Shaping a nanobody against a phage coil containing protein

The binder covers a largely helical surface of a coil containing protein from an unclassified Caudoviricetes phage, along with neighbouring loops and a little strand. Aromatic and aliphatic side chains lie there among polar and charged ones.

Target sequence: MSKVIYADCYDPDNRYVIYEDTPHEVVRNTYKWVNYKDKSGKLLPSPVQVLLKDLDKSHLETLCYFTLKGFPESVNKFMVDEWNYRIDMEI

Starting nanobody: DVQLVESGGGLVQPGGSLRLSCAASGDTSSINAMGWYRQAPGKQRELVATILSYGSTIYADSVKGRFTISRDNAKNTVYLQMNSLRPEDTAVYYCNAKVVRSEYDLTDYWGQGTLVTVSS

Folding the sequences together gives this model.
């Protein structure tokens, strides 16, 4: 049985889980980052979900460091794996 | 406020090895990651390697398999072991520390740089 390393708690209508052995090709199309504020720090009228693969480069880089504290270890792993994926795929 | 001091640069033959060191001082508890960038003459500064506070690493494609970044938390020091050096690795190598204050606010701190020359 594969171990669950992340379970979505944000969207009750579209919950998902990620397993320890889930390939990153699947993870990047599954995990969603939730933005509560825009880049200027202003609170959004409602939070916006962004797929891991759709995070812009500068935001992803910051999230690799930001998620080191106060987040599940798996979330930081997803950010770092996506960064390395883009380097490996030259994107 | 963070201060970084690099050492270990020098002249080495192709195929040789060097080990760079970077000691951090000041507000070191705020550092989220440390790493190495390099800048060759006429080129933009580029990432070489980064080590995050929990041990995850990020490498540029051009150095994977040849360079290894490591950290000694007791000394607030990171190392870059550079093996199988090539002339194209010639550059000034800069130590970098990253302090993140929010998901959109990342501050970089830089050392003064150490020159690595790979030439026969």
């Amino acid at each position: 049985m594969s171990k669950v390393i992340y379970a979505d708690c944000y969207d009750p209508d579209n919950r998902y889980v990620i397993y320890e052995d889930t390939p990153h090709e699947v993870v990047r199309n599954t995990y969603k980052w939730v933005n509560y504020k825009d880049k200027s720090g202003k609170l959004l009228p409602s939070p916006v979900q962004v797929l891991l693969k759709d995070l812009d480069k500068s935001h992803l880089e910051t999230l690799c460091y930001f998620t080191l504290k106060g987040f599940p270890e798996s979330v930081n792993k997803f950010m770092v794996d996506e960064w390395n994926y883009r380097i490996d795929m030259e994107i | 406020d963070v201060q970084l001091v690099e050492s270990g640069g020098g002249l080495v033959q192709p195929g040789g090895s060097l080990r760079l060191s970077c000691a951090a001082s000041g507000d070191t508890s705020s550092i989220n990651a440390m790493g190495w960038y390099r800048q060759a003459p006429g080129k933009q500064r580029e990432l070489v390697a980064t080590i995050l506070s929990y041990g995850s690493t990020i490498y540029a494609d051009s150095v994977k398999g040849r360079f290894t970044i490591s950290r000694d938390n007791a000394k607030n020091t990171v190392y870059l072991q550079m093996n199988s050096l090539r002339p194209e690795d010639t550059a000034v190598y800069y130590c970098n520390a990253k302090v993140v204050r929010s998901e959109y606010d990342l501050t970089d701190y830089w050392g003064q740089g150490t020159l690595v020359t790979v030439s026969s």

All structures and outcomes here are computational predictions, untested by experiment. Numbering runs sequentially along each chain, without an antibody scheme. Mutated residues belong to the binder, and the partners they touch belong to the target. Each design is compared with the parent sequence, the best one so far.

Problem: E103 in CDR3 hydrogen bonds to the target's W33 and H59 and rests against W33 and F66. What does E103S do?

Solution: The modelled interaction gets weaker, with no reliable placement of the binder. Serine is probably too short to reach those partners.

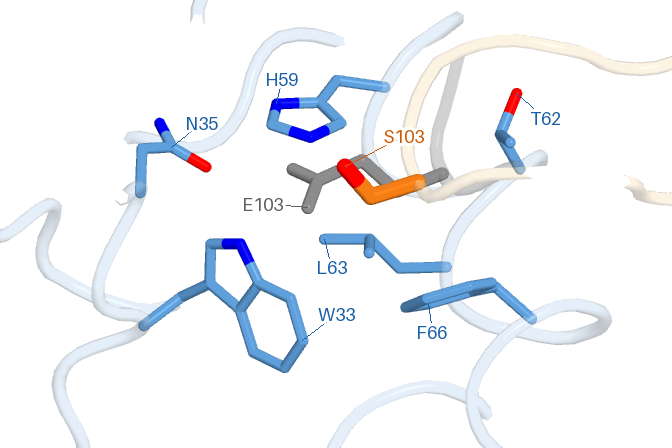
E103S near target W33, H59 and F66, with the old side chain gray, the new one orange and target residues blue. Throughout, dashed lines are the polar contacts of just the one model drawn; a bond that most other predictions lack is treated as absent in the text.

Problem: How does N32M fare, given that this CDR1 asparagine only grazes target Y65, L68 and K69?

Solution: It weakens the modelled interaction and leaves the binding position uncertain. Such light contacts offer little explanation.

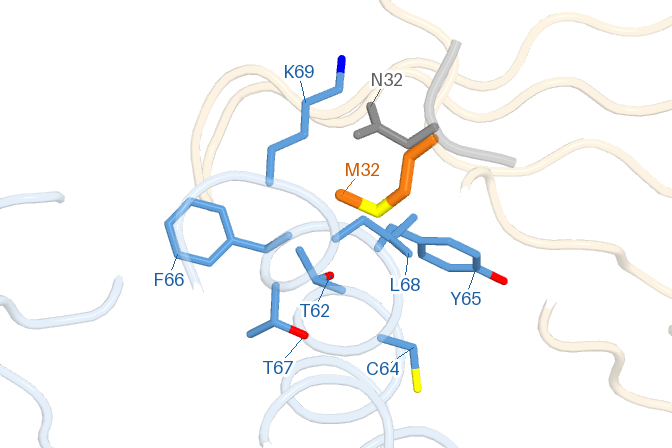
N32M, laid onto the parent's pose, near target Y65, L68 and K69.

Problem: The binder's Y59, in CDR2, brushes target N84 and I87. What follows from Y59L?

Solution: The modelled interaction is about the same, so the parent sequence stays. Leucine brushes the same residues, suggesting the ring contributes little.

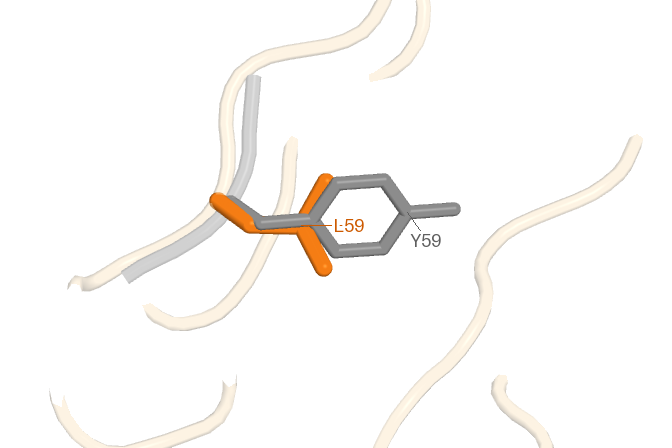
Y59L, with no target residue close enough to draw.

Problem: A33 in CDR1 sits against target Y65. What happens with A33M?

Solution: The modelled interaction weakens, and no dependable arrangement emerges. The space beside Y65 may suit alanine's compact shape.

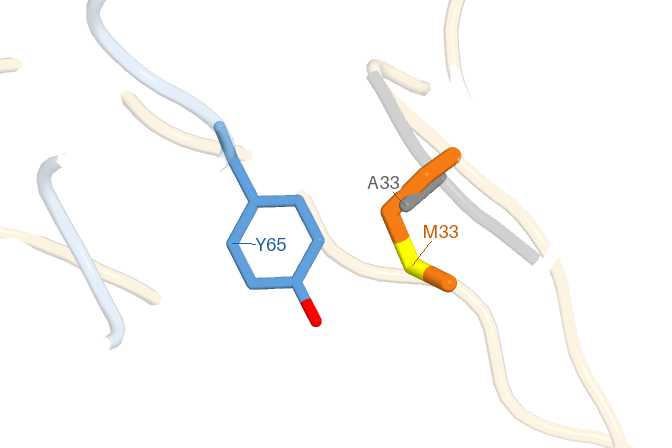
A33M beside target Y65.

Problem: What does E103N do to the glutamate site that hydrogen bonds to target W33 and H59?

Solution: The result is a weaker modelled interaction without a settled pose. Asparagine, like serine, is shorter and neutral, so reach, charge or both probably matter.

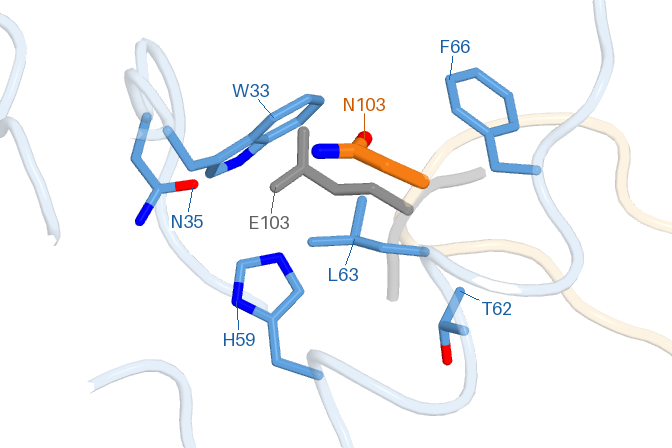
E103N near target W33, H59 and F66.

Problem: D105 in CDR3 hardly meets target T62. What comes of reversing its charge with D105K?

Solution: The modelled interaction gets weaker and the docking becomes unreliable. The one faint contact does not account for this.

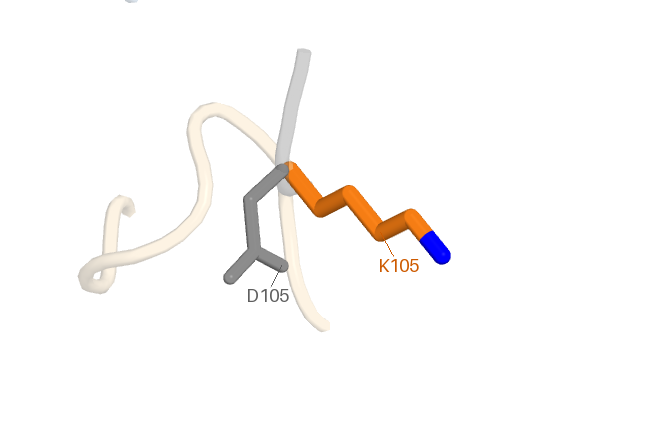
D105K, laid onto the parent's pose, with no target residue close enough to draw.

Problem: K98 in CDR3 forms a salt bridge with target E61 and leans on Y65. How does K98Y compare?

Solution: It gives a weaker modelled interaction and no trustworthy complex. Tyrosine cannot form the salt bridge, which may be the reason.

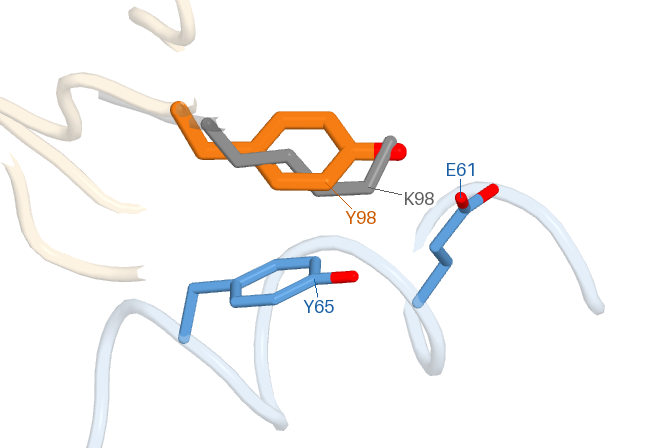
K98Y near target E61 and Y65.

Problem: K98V/Y104D changes that same lysine and a CDR3 tyrosine lying against target D38, K39 and H59. What is the effect?

Solution: The modelled interaction weakens, leaving the pose in doubt. Valine removes a positive charge near E61, while aspartate removes a ring and could repel D38. Either might be responsible.

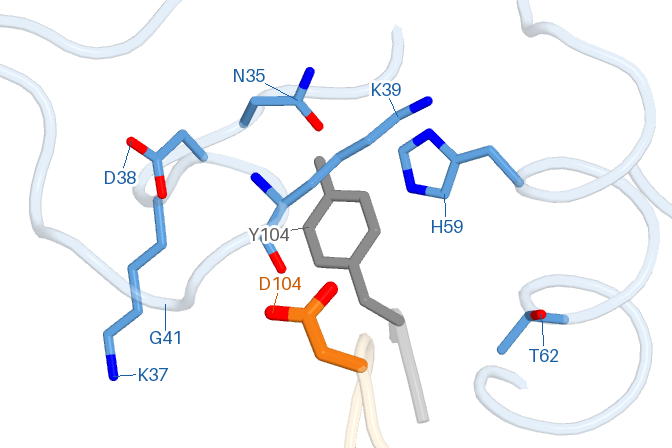
Y104D, laid onto the parent's pose, near target D38, K39 and H59.

Problem: What happens when N32F puts a ring where asparagine skims target Y65, L68 and K69?

Solution: The modelled interaction is weaker, with no clear placement. Taken with methionine, this suggests that larger hydrophobic residues fit poorly here.

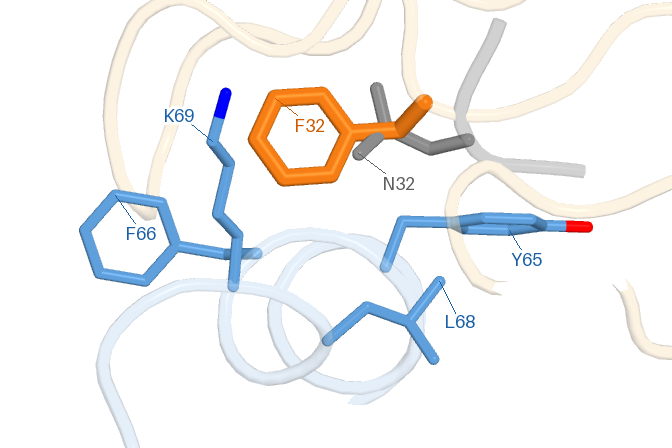
N32F near target Y65, L68 and K69.

Problem: A33 rests on target Y65, while S56 in CDR2 has no steady partner. What does A33P/S56E do?

Solution: Together they weaken the modelled interaction, and the binder finds no convincing position. Proline may distort CDR1, or the added charge may be unwelcome; the two cannot be separated.

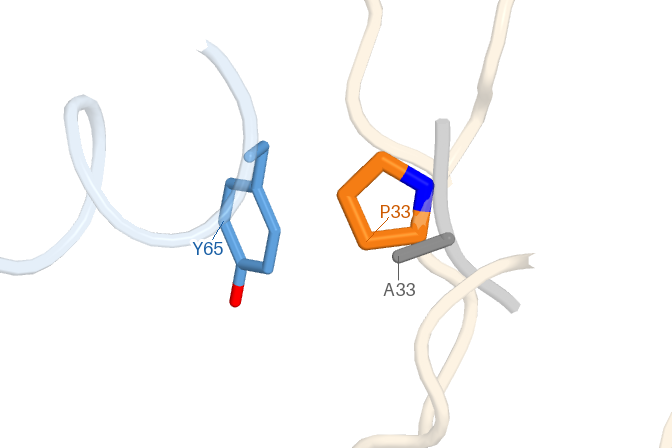
A33P beside target Y65.

Problem: I58 in CDR2 lies against target V80 and W83, and V100 in CDR3 against Y65 and F66. How does I58S/V100K fare?

Solution: The modelled interaction gets weaker and the arrangement is uncertain. Both mutations put polar groups against hydrophobic surface, a plausible cost at either site.

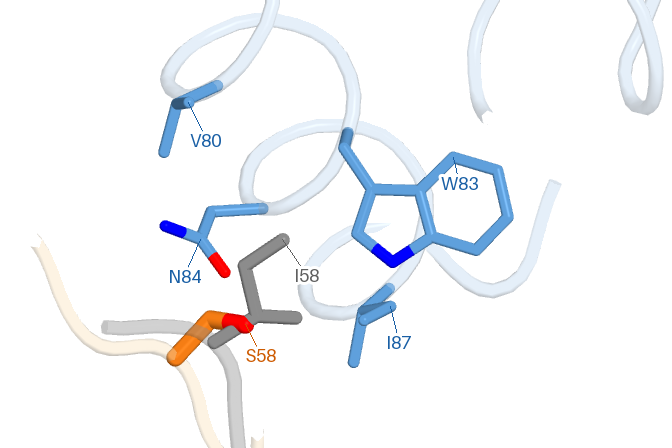
I58S, laid onto the parent's pose, near target V80 and W83.

Problem: What does D105S do at the aspartate that only grazes target T62?

Solution: The modelled interaction gets much stronger, and this design becomes the parent sequence. Serine also just grazes T62, so direct contacts do not explain the gain. A small, neutral residue may suit the shape of CDR3.

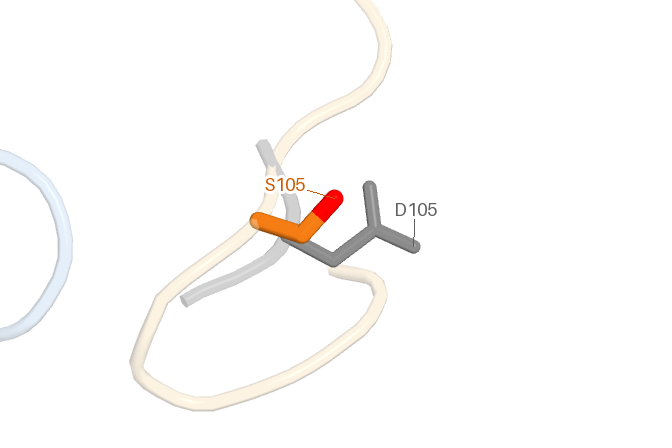
D105S, with no target residue close enough to draw.

Problem: L52 in CDR2 now nestles against target C64, Y65, L68 and V80. What follows from L52N?

Solution: A stronger modelled interaction results, and L52N is carried forward. Asparagine hydrogen bonds to the C64 backbone and N76, and touches T67. The binder's N32 and T50 gain hydrogen bonds to target T67 and Y65 respectively, while its L47 leaves W83 and its I58 leaves V80. The new polar network apparently outweighs the lost hydrophobic contact.

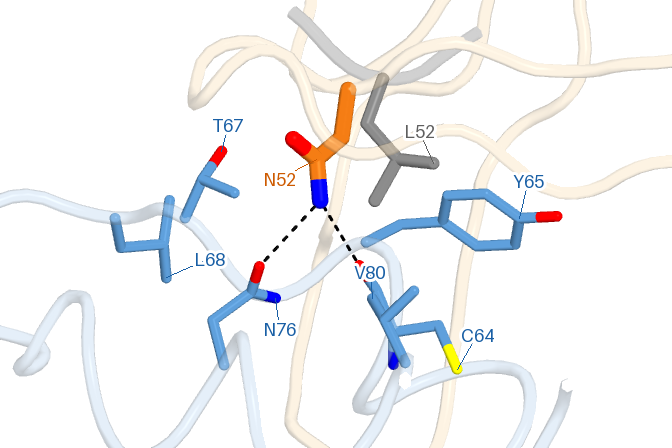
L52N near target C64, T67, L68 and N76.

Problem: S105 makes only a glancing contact with target T62. How does S105N compare?

Solution: The modelled interaction weakens. Asparagine still grazes T62 and binder I58 regains V80, but binder V100 and E103 lose contact with L68 and F66 respectively. The larger residue may shift CDR3, consistent with serine also outdoing aspartate.

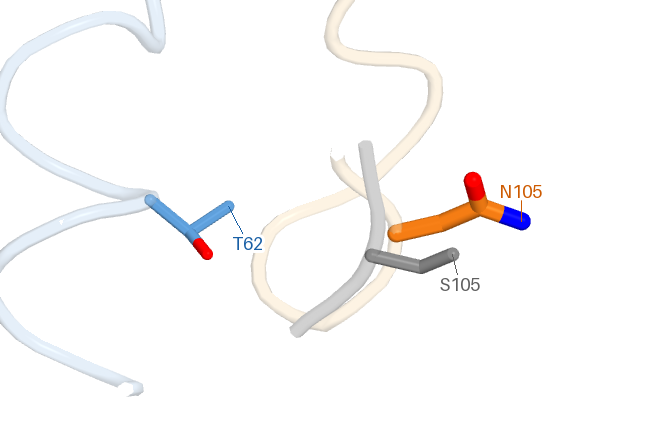
S105N near target T62.

Problem: S56 now rests on target V80. What happens with S56D?

Solution: The modelled interaction gets much weaker. Aspartate scarcely reaches N76 and V80. The binder's N52 and Y54 move against target L68, and the hydrogen bonds from N32 to T67 and from N52 to C64 disappear. A negative charge near V80 and the acidic E73 may displace CDR2.

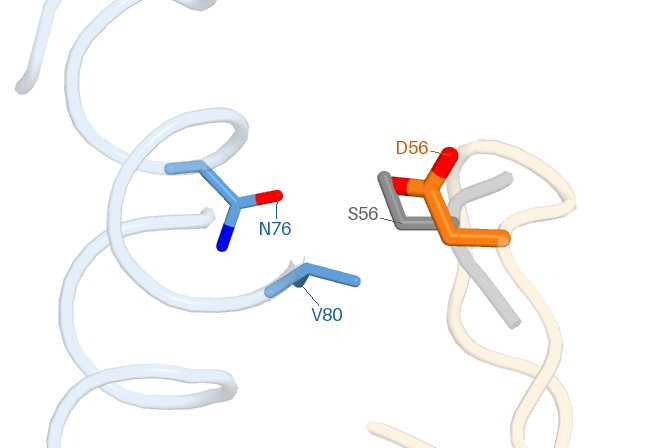
S56D near target N76 and V80.

Problem: L106 in CDR3 leans on target T62 and Y65. What does L106T change?

Solution: The modelled interaction holds roughly steady, and the parent sequence is kept. Threonine only brushes both residues. Binder I58 picks up Y65, while T50 loses its hydrogen bond there and E103 leaves F66. Leucine's packing seems dispensable.

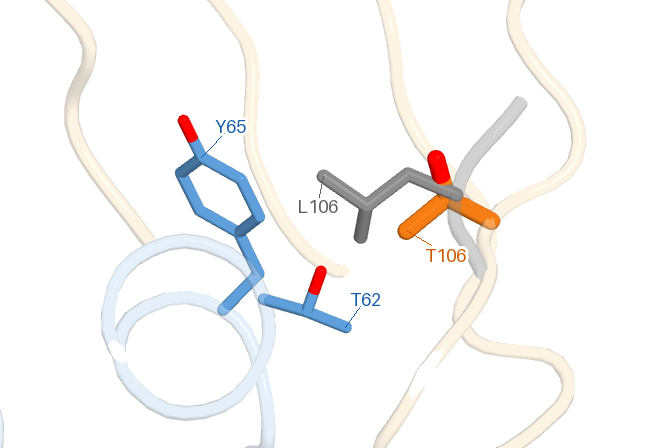
L106T near target T62 and Y65.

Problem: Y54 in CDR2 contacts target T67, E73 and N76 and hydrogen bonds to the F71 backbone; S56 touches V80. How does Y54F/S56Y fare?

Solution: The modelled interaction strengthens, and both mutations join the parent sequence. F54 keeps the packing without the hydrogen bond. Y56 hydrogen bonds to E73 and lies along E73, K77 and V80. Binder Y104 also gains a hydrogen bond to N35, while V100 leaves L68. The broader coverage by Y56 is a likely contributor, though neither mutation is tried alone.

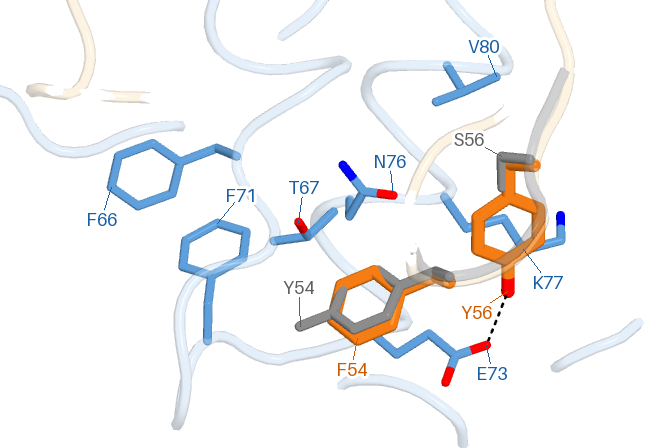
Y54F/S56Y near target T67, F71, E73, N76, K77 and V80.

Problem: Y56 hydrogen bonds to target E73 and covers K77 and V80, while I58 now sits against C64 and W83. What does Y56H/I58L do?

Solution: It makes the modelled interaction weaker. Histidine keeps the packing but hydrogen bonds to N76 instead of E73, and leucine touches Y65, V80 and W83. Hydrogen bonds from binder T50 to Y65 and from the binder's T57 backbone to N84 are lost. Either mutation could be nudging CDR2 out of position.

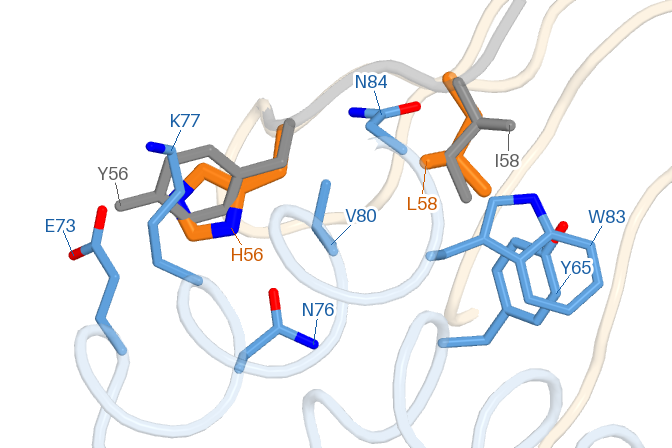
Y56H/I58L near target Y65, E73, N76, V80 and W83.

The best design overall carries L52N/Y54F/S56Y/D105S. Its modelled interaction is much stronger than the starting nanobody's, and its interface is predicted with confidence.

Final sequence: DVQLVESGGGLVQPGGSLRLSCAASGDTSSINAMGWYRQAPGKQRELVATINSFGYTIYADSVKGRFTISRDNAKNTVYLQMNSLRPEDTAVYYCNAKVVRSEYSLTDYWGQGTLVTVSS

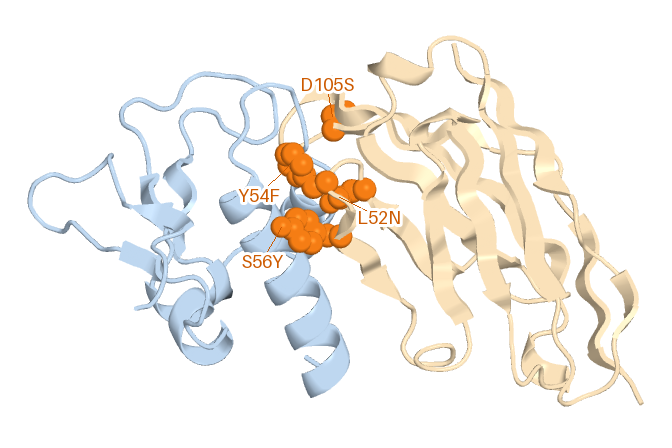
The final complex, with the target pale blue, the binder pale orange and the changed side chains as orange spheres.

On this target, the predictions favor a binder that surrounds Y65 with compact A33, T50 and V100, together with K98, whose initial salt bridge to E61 is absent from the final interface. They favor small polar side chains at binder positions 32 and 52 to hydrogen bond with target T67, N76 and the C64 backbone. The aromatic pair F54 and Y56 suits the target surface around E73, K77 and V80, while hydrophobic I58 covers W83 and framework K64 pairs with target D88. In CDR3, the preference is for glutamate at 103 to reach target W33 and H59, with Y104 lying against D38 and K39 and a small serine at 105.

Binder positions 59 and 106 tolerate the replacements tried. The predictions argue against bulky hydrophobic residues at 32 or 33, tyrosine at 98, shorter neutral residues at 103, larger or charged residues at 105, and a negative charge at 56.